Biochemist: The target is the HTH-type transcriptional regulator MT1864/Rv1816-like C-terminal domain-containing protein from Protofrankia, possibly just one domain of it: MAPVVVRDSAVSMMVVGTSRELGVSSGAPYHHFTDRAALFAAIVVDGHDLLFTRLDAARAGGSDAVAALRDLLVAYAGFAADHSAHMRVMLRPELAEPAAHPEVTAAGARPIELLRSTVLAAQDEGAVPPGDPEPVLQMFWSLAVGYVTLWLDGPVEARCTTLGTTPDEMSRRVASTVEELLRRPRA

The starting design is a 68-residue minibinder: MSREEREKREERRKAYAKLVQKFNETADKLLEMVDSGDDGGLDELIEKLQELLSELAEIRAEAERERR

This is the structural model for those sequences.
Amino acid sequence: MAPVVVRDSAVSMMVVGTSRELGVSSGAPYHHFTDRAALFAAIVVDGHDLLFTRLDAARAGGSDAVAALRDLLVAYAGFAADHSAHMRVMLRPELAEPAAHPEVTAAGARPIELLRSTVLAAQDEGAVPPGDPEPVLQMFWSLAVGYVTLWLDGPVEARCTTLGTTPDEMSRRVASTVEELLRRPRA
Amino acid sequence: MSREEREKREERRKAYAKLVQKFNETADKLLEMVDSGDDGGLDELIEKLQELLSELAEIRAEAERERR
Repeated sequence: MAPVVVRDSAVSMMVVGTSRELGVSSGAPYHHFTDRAALFAAIVVDGHDLLFTRLDAARAGGSDAVAALRDLLVAYAGFAADHSAHMRVMLRPELAEPAAHPEVTAAGARPIELLRSTVLAAQDEGAVPPGDPEPVLQMFWSLAVGYVTLWLDGPVEARCTTLGTTPDEMSRRVASTVEELLRRPRA
Repeated sequence: MSREEREKREERRKAYAKLVQKFNETADKLLEMVDSGDDGGLDELIEKLQELLSELAEIRAEAERERR
């Protein structure tokens, strides 16, 4: 609701170390319900750290900002495939009770800022129009989440089977298509 | 890198992959229980997931120490 909208829900899933307090039930000074939310918060925070590490490596390998954006999409999809449970929990931030676990929101900011800086670089290089980067950032964020959601829920895999390919191969083709569109001269 | 060092790295990689798979399976069960509203066995799954997260973090930390 507040000023963290940019950092919330879909990308605000962050890493805090594992909580050993989970599972303590009777006689403890805290309650069972916080145990579940604390575990989900730890999973979300761990997931964002893993995601950031992958994204940072992928961005560093790109020859220019458009290549970096392409590689970020591929890296995001690869993360989701390798860490599907992290991704599923990260896409459901309410499970972590973020009002009680501010580290969740803080952790999600890192992947967002990495994407934002890459969009800004693409603007500086002339591949993305100058001005407010937020709509472009939102486009990439939505594309990545949408692909991954459909992959994990089944439709992408079913479609890829029909087409004789895999979701991993198709994710690279989608990313290459985005790169091609960005490099295309304006009509 | 020696043959012995390569074998150690391969074993750690295999162990990590197994733990990730186990984490995925266990976390999916927890999500199913939350979605169905079934609290039976919830505490046991929470405890198991805490252990798996710790084991994964330890393997990552060990790998990081070896690179230094």

Where do they meet?

Structural biologist: Every structure and binding outcome here is a computational prediction, not a measurement. Two binder helices lie against a mostly helical site. It offers hydrophobic surface at target Leu39, Phe40, Ile43, Ala85 and Val89, along with target histidines and charged residues such as Asp46, Arg88 and Arg92.

Biochemist: What happens on mutating binder alanine 27 to glutamate?

Structural biologist: Ala27, in the first helix, just grazes target Ala85. The mutant is predicted to bind far more weakly than the start, which remains the incumbent, our best design so far. No reliable bound arrangement emerges, possibly because a long, charged side chain cannot fit so close to the target.

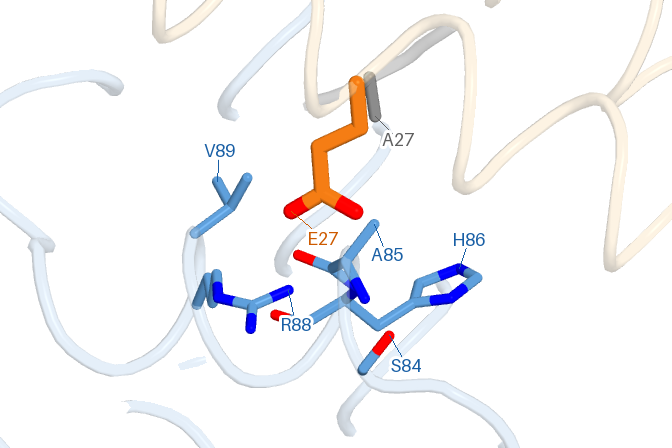
Alanine 27 to glutamate, with the old side chain gray, the new one orange and target residues, including Ala85, Arg88 and Val89, blue. The close-ups each come from a single predicted structure, whose polar contacts are dashed; the text counts only contacts that most of the models share.

Biochemist: And asparagine 24 to tryptophan?

Structural biologist: Asn24, on the same helix, rests against target Ala85 and hydrogen bonds to its backbone. This mutation is computed to be highly unfavorable and is dropped. The binder can no longer be placed with confidence; the bulky ring probably crowds a spot suited to a smaller polar group.

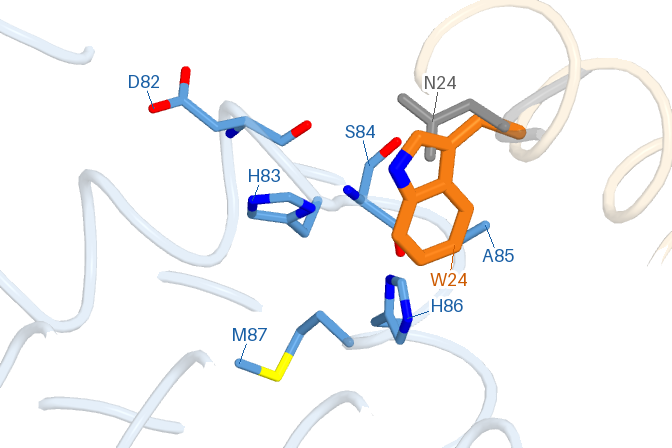
Asparagine 24 to tryptophan, beside target Asp82 through Met87.

Biochemist: What about arginine 12 to leucine?

Structural biologist: Arg12, earlier in that helix, has no lasting contact with the target. The mutant outperforms the start in silico and becomes the incumbent. Leucine makes no steady contact either, so the interface doesn't explain the gain.

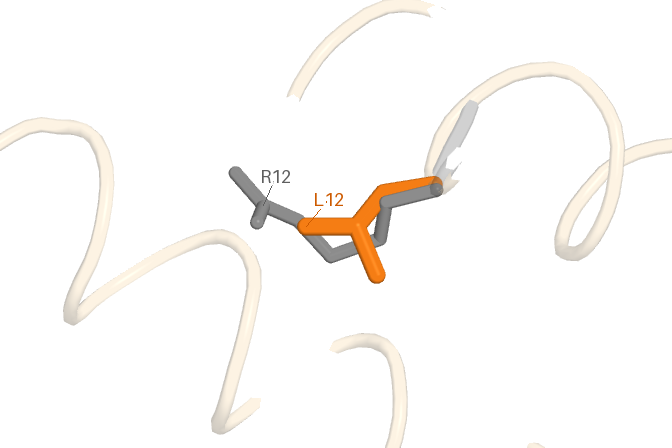
Arginine 12 to leucine, with no target residue near enough to show.

Biochemist: How does leucine 42 to alanine fare?

Structural biologist: Leu42, in the second helix, only brushes target Arg36. Shortening it is predicted to improve binding, and the mutation is carried forward with Leu12. Ala42 has no persistent target partner. Perhaps a large hydrophobic group is unhelpful beside that arginine, though the contacts don't establish this.

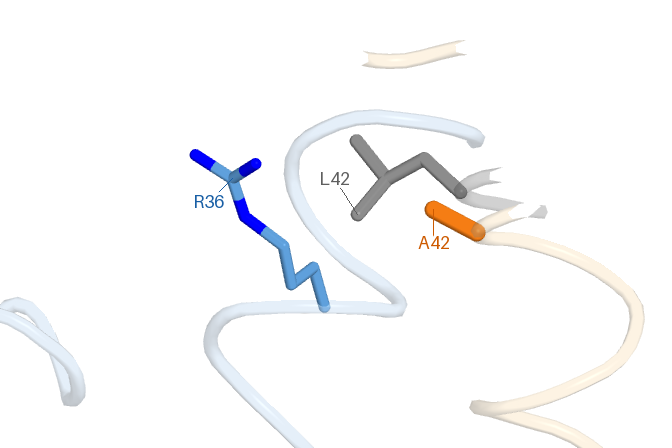
Leucine 42 to alanine, near target Arg36.

Biochemist: What does glutamine 21 to arginine do?

Structural biologist: Gln21 sits in the first helix without engaging the target. Predicted binding is about the same, so the incumbent stays. Arginine also finds no partner, which likely explains why the added charge matters little.

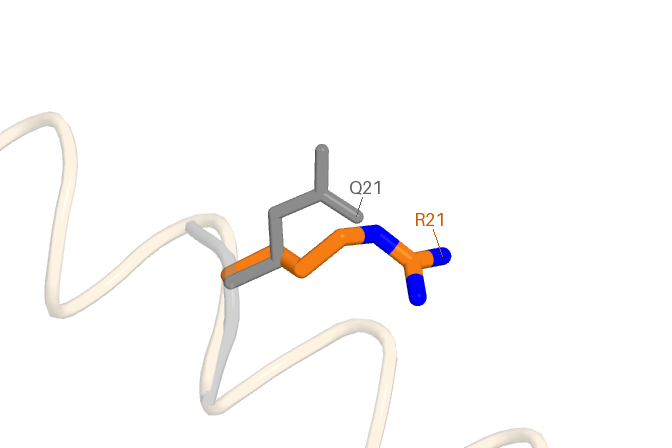
Glutamine 21 to arginine, with no target residue close by.

Biochemist: And leucine 31 to histidine?

Structural biologist: Leu31 packs from the first helix against target Phe40 and Val89. The mutant scores far below the incumbent and is discarded. Its placement on the target is uncertain, but a polar, rigid ring is presumably a poor substitute for leucine on this hydrophobic patch.

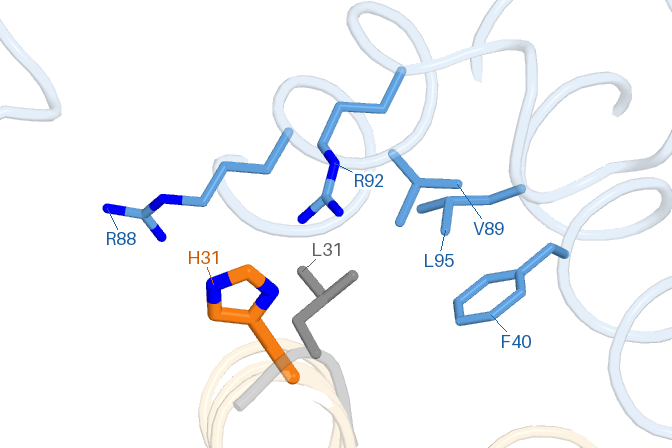
Leucine 31 to histidine, among target Phe40, Arg88, Val89, Arg92 and Leu95.

Biochemist: What about aspartate 39 to tyrosine?

Structural biologist: Binder Asp39 lies in the loop between the helices and holds no steady target contact. The mutation is predicted to impair binding severely and isn't kept. Tyrosine does lean on target Arg36, and binder Gln50 reaches target Phe33. However, binder Val34 loses its packing against Arg36, and binder Tyr16 loses target His83. The ring may gain its contact by disturbing the fit elsewhere.

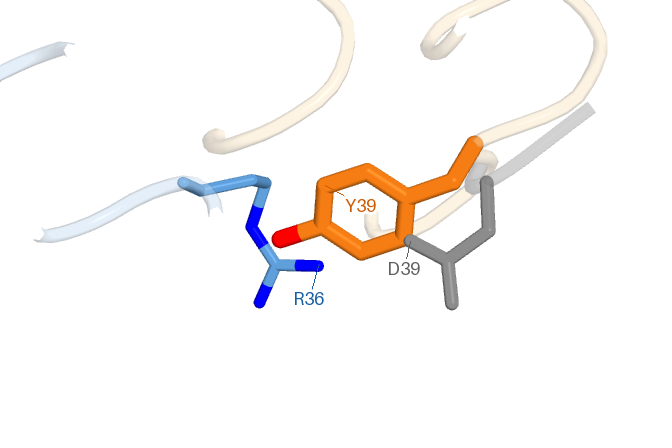
Aspartate 39 to tyrosine, next to target Arg36.

Biochemist: How about aspartate 43 to leucine?

Structural biologist: Binder Asp43, in the second helix, lies against target His32 and hydrogen bonds to it. This mutant underperforms in silico, leaving the incumbent in place. Leucine only skims the histidine, and its side chain cannot hydrogen bond, a plausible source of the loss.

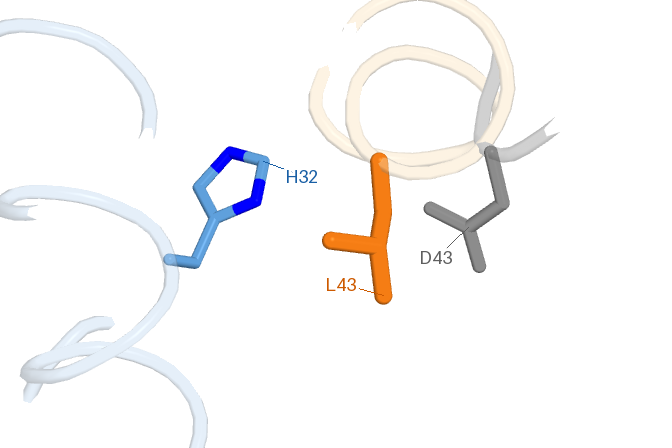
Aspartate 43 to leucine, beside target His32.

Biochemist: What happens with valine 20 to leucine?

Structural biologist: Val20, in the first helix, rests on target His83. The mutant is predicted to bind more tightly and becomes the incumbent, retaining Leu12 and Ala42. Leu20 covers both target Asp82 and His83, while binder Tyr16 switches from packing against His83 to hydrogen bonding with it. On the other helix, Gln50 gains packing against target His32, and Leu53 against target Ala42. Leucine's longer reach seems to help seat both helices.

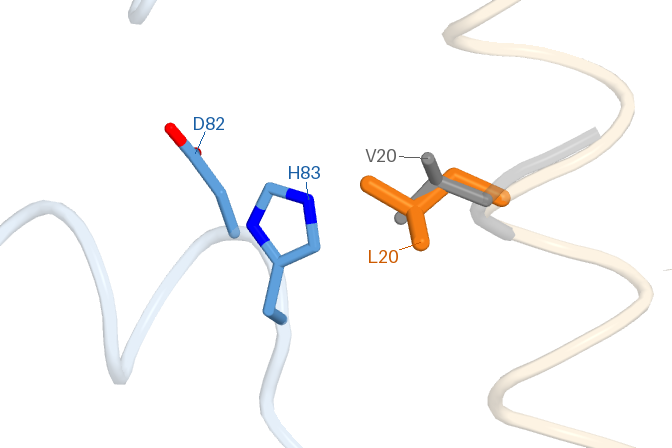
Valine 20 to leucine, with target Asp82 and His83.

Biochemist: And asparagine 24 to glutamine?

Structural biologist: Asn24 now hydrogen bonds to the backbone of target Asp82 and Ala85, and packs against the latter. The mutant scores about level with the incumbent, so asparagine stays. Gln24 touches target His83 and Ala85 and bonds to the backbone of Ser84; the binder shifts, and its Gln50 leaves target His32. Apparently a longer amide can still find a backbone partner here, whereas tryptophan is too bulky.

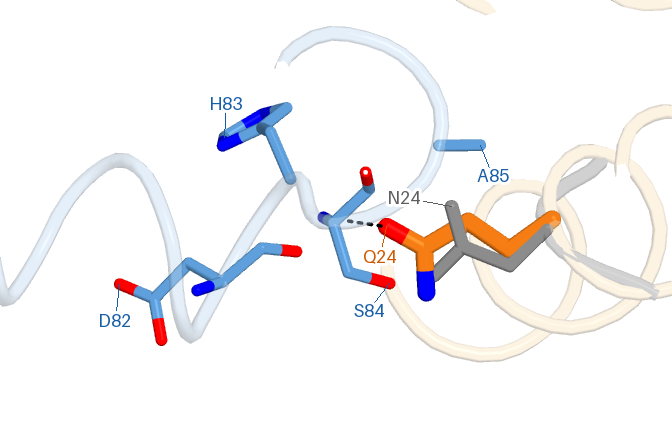
Asparagine 24 to glutamine, alongside target Asp82 through Ala85.

Biochemist: What does glutamine 21 to arginine do in this incumbent?

Structural biologist: Gln21 still lacks a regular target partner. The mutation is again computed to be roughly neutral and is left out. The binder moves and its Gln50 loses target His32, but Arg21 remains unengaged, suggesting this position contributes little.

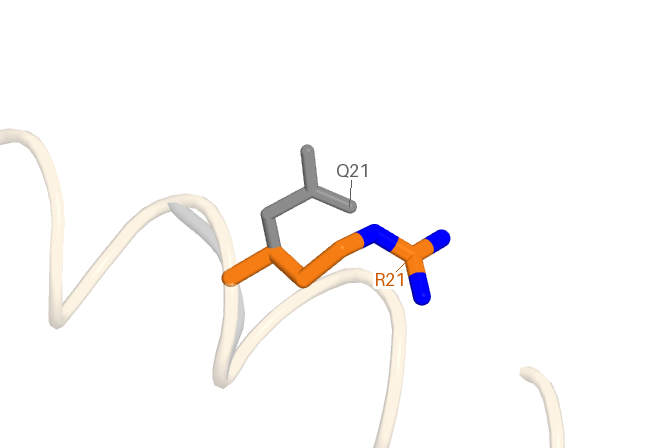
Glutamine 21 to arginine in the Leu20 design, with no target residue within drawing range.

Biochemist: What about isoleucine 46 to serine?

Structural biologist: Binder Ile46, in the second helix, packs against target Arg36 and Leu39. Predicted binding hardly changes, and the incumbent stands. In a shifted pose, serine hydrogen bonds to Arg36, while binder Asp43 forms a salt bridge with that arginine and both touches and hydrogen bonds to target His32. Meanwhile binder Val34 loses target Arg36 and Phe40, and binder Gln50 loses His32. The new polar contacts may offset the lost packing.

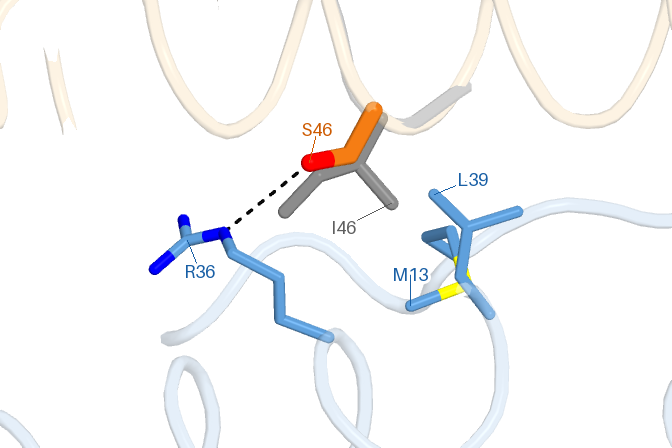
Isoleucine 46 to serine, with target Met13, Arg36 and Leu39.

Biochemist: And glutamate 64 to alanine?

Structural biologist: Glu64, late in the second helix, makes no sustained target contact. The mutant performs much like the incumbent in silico and isn't adopted. The pose changes, but alanine is likewise unengaged, so this side chain probably matters little to the interface.

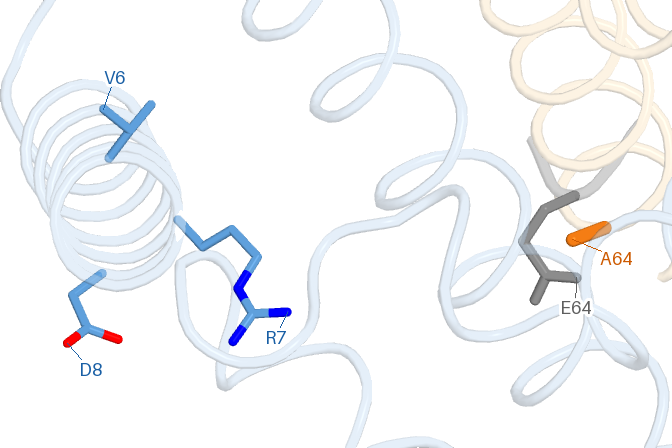
Glutamate 64 to alanine, with target Val6, Arg7 and Asp8.

Biochemist: How does glutamine 50 to serine fare?

Structural biologist: Gln50, in the second helix, lies against target loop residues His32 and Phe33 and hydrogen bonds to the Phe33 backbone. Computed binding is about equal, so glutamine is retained. Serine preserves the backbone bond but gives up the packing. As the binder repositions, its Arg13, Tyr16 and Ser54 meet target Val11, Met14 and Tyr30, respectively, which may compensate.

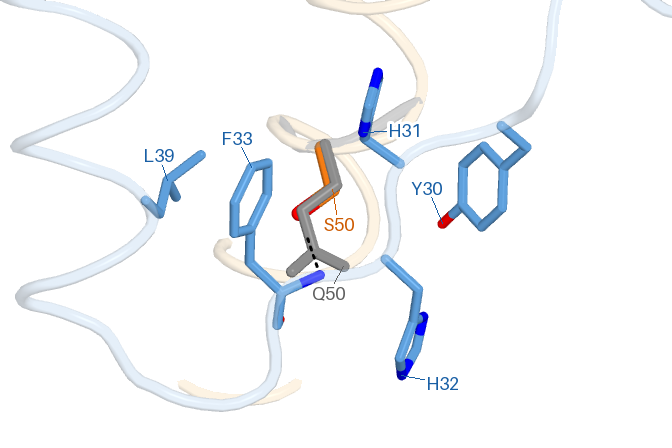
Glutamine 50 to serine, near target Tyr30 through Phe33 and Leu39.

Biochemist: What about serine 54 to alanine?

Structural biologist: Ser54, a turn farther along, makes only glancing contact with target Met14. The mutant scores close to the incumbent and doesn't replace it. Alanine has no steady partner. The binder shifts, its Asp39 forming a salt bridge with target Arg36 and its Asp43 meeting target His32 as Gln50 leaves it. The hydroxyl appears dispensable.

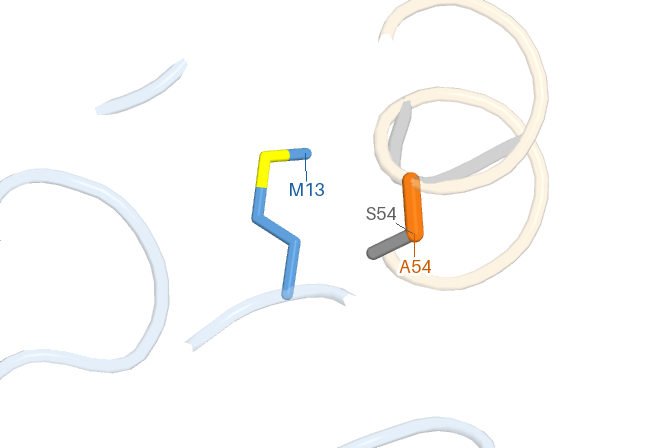
Serine 54 to alanine, with target Met13.

Biochemist: Which design is best overall?

Structural biologist: The one combining arginine 12 to leucine, valine 20 to leucine and leucine 42 to alanine. It is predicted to bind far more tightly than the start, with a confidently modelled interface. Its sequence is: MSREEREKREELRKAYAKLLQKFNETADKLLEMVDSGDDGGADELIEKLQELLSELAEIRAEAERERR

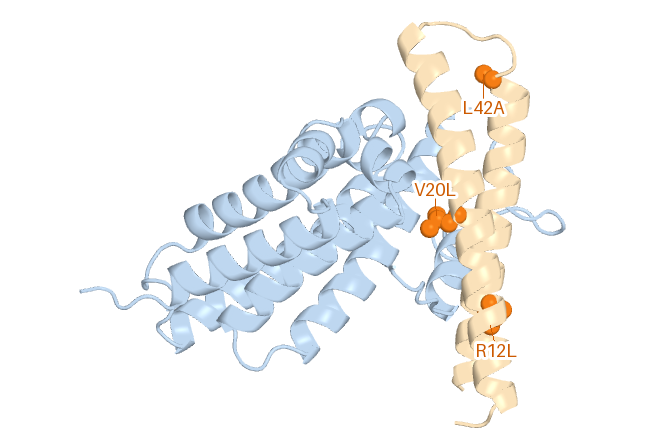
The final complex, with the target pale blue, the binder pale orange and the changed side chains Leu12, Leu20 and Ala42 as orange spheres.

Biochemist: So what does this target want from a binder?

Structural biologist: The predictions favor hydrophobic packing from both helices. On the first, Leu20 covers target Asp82 and His83 and is preferred to valine. Binder Phe23 meets target Ile43, Ala85 and His86, while binder Leu30, Leu31 and Val34 gather around target Phe40. On the second, Ile46 and Leu49 cover target Leu39, and binder Leu53 reaches target Met14, Ala42 and Asp46.

They also favor an amide at binder position 24 and a hydrogen-bonding side chain at 50, both engaging target backbone. Binder Tyr16 bonds to target His83, and binder Asp28, Asp35 and Arg60 pair with target Arg88, Arg92 and Asp46, respectively. Those four, like several of the packing residues, are never mutated here, so their importance is inferred from contacts alone.

Away from the main contacts, the predictions prefer leucine at binder position 12 and alanine at 42, for unclear reasons. They tolerate, individually, serine at 46 or 50, arginine at 21 and alanine at 54 or 64. They disfavor leucine in place of Asp43, and argue strongly against glutamate at the small position 27, tryptophan at 24, histidine at the hydrophobic position 31 and tyrosine in the loop at 39.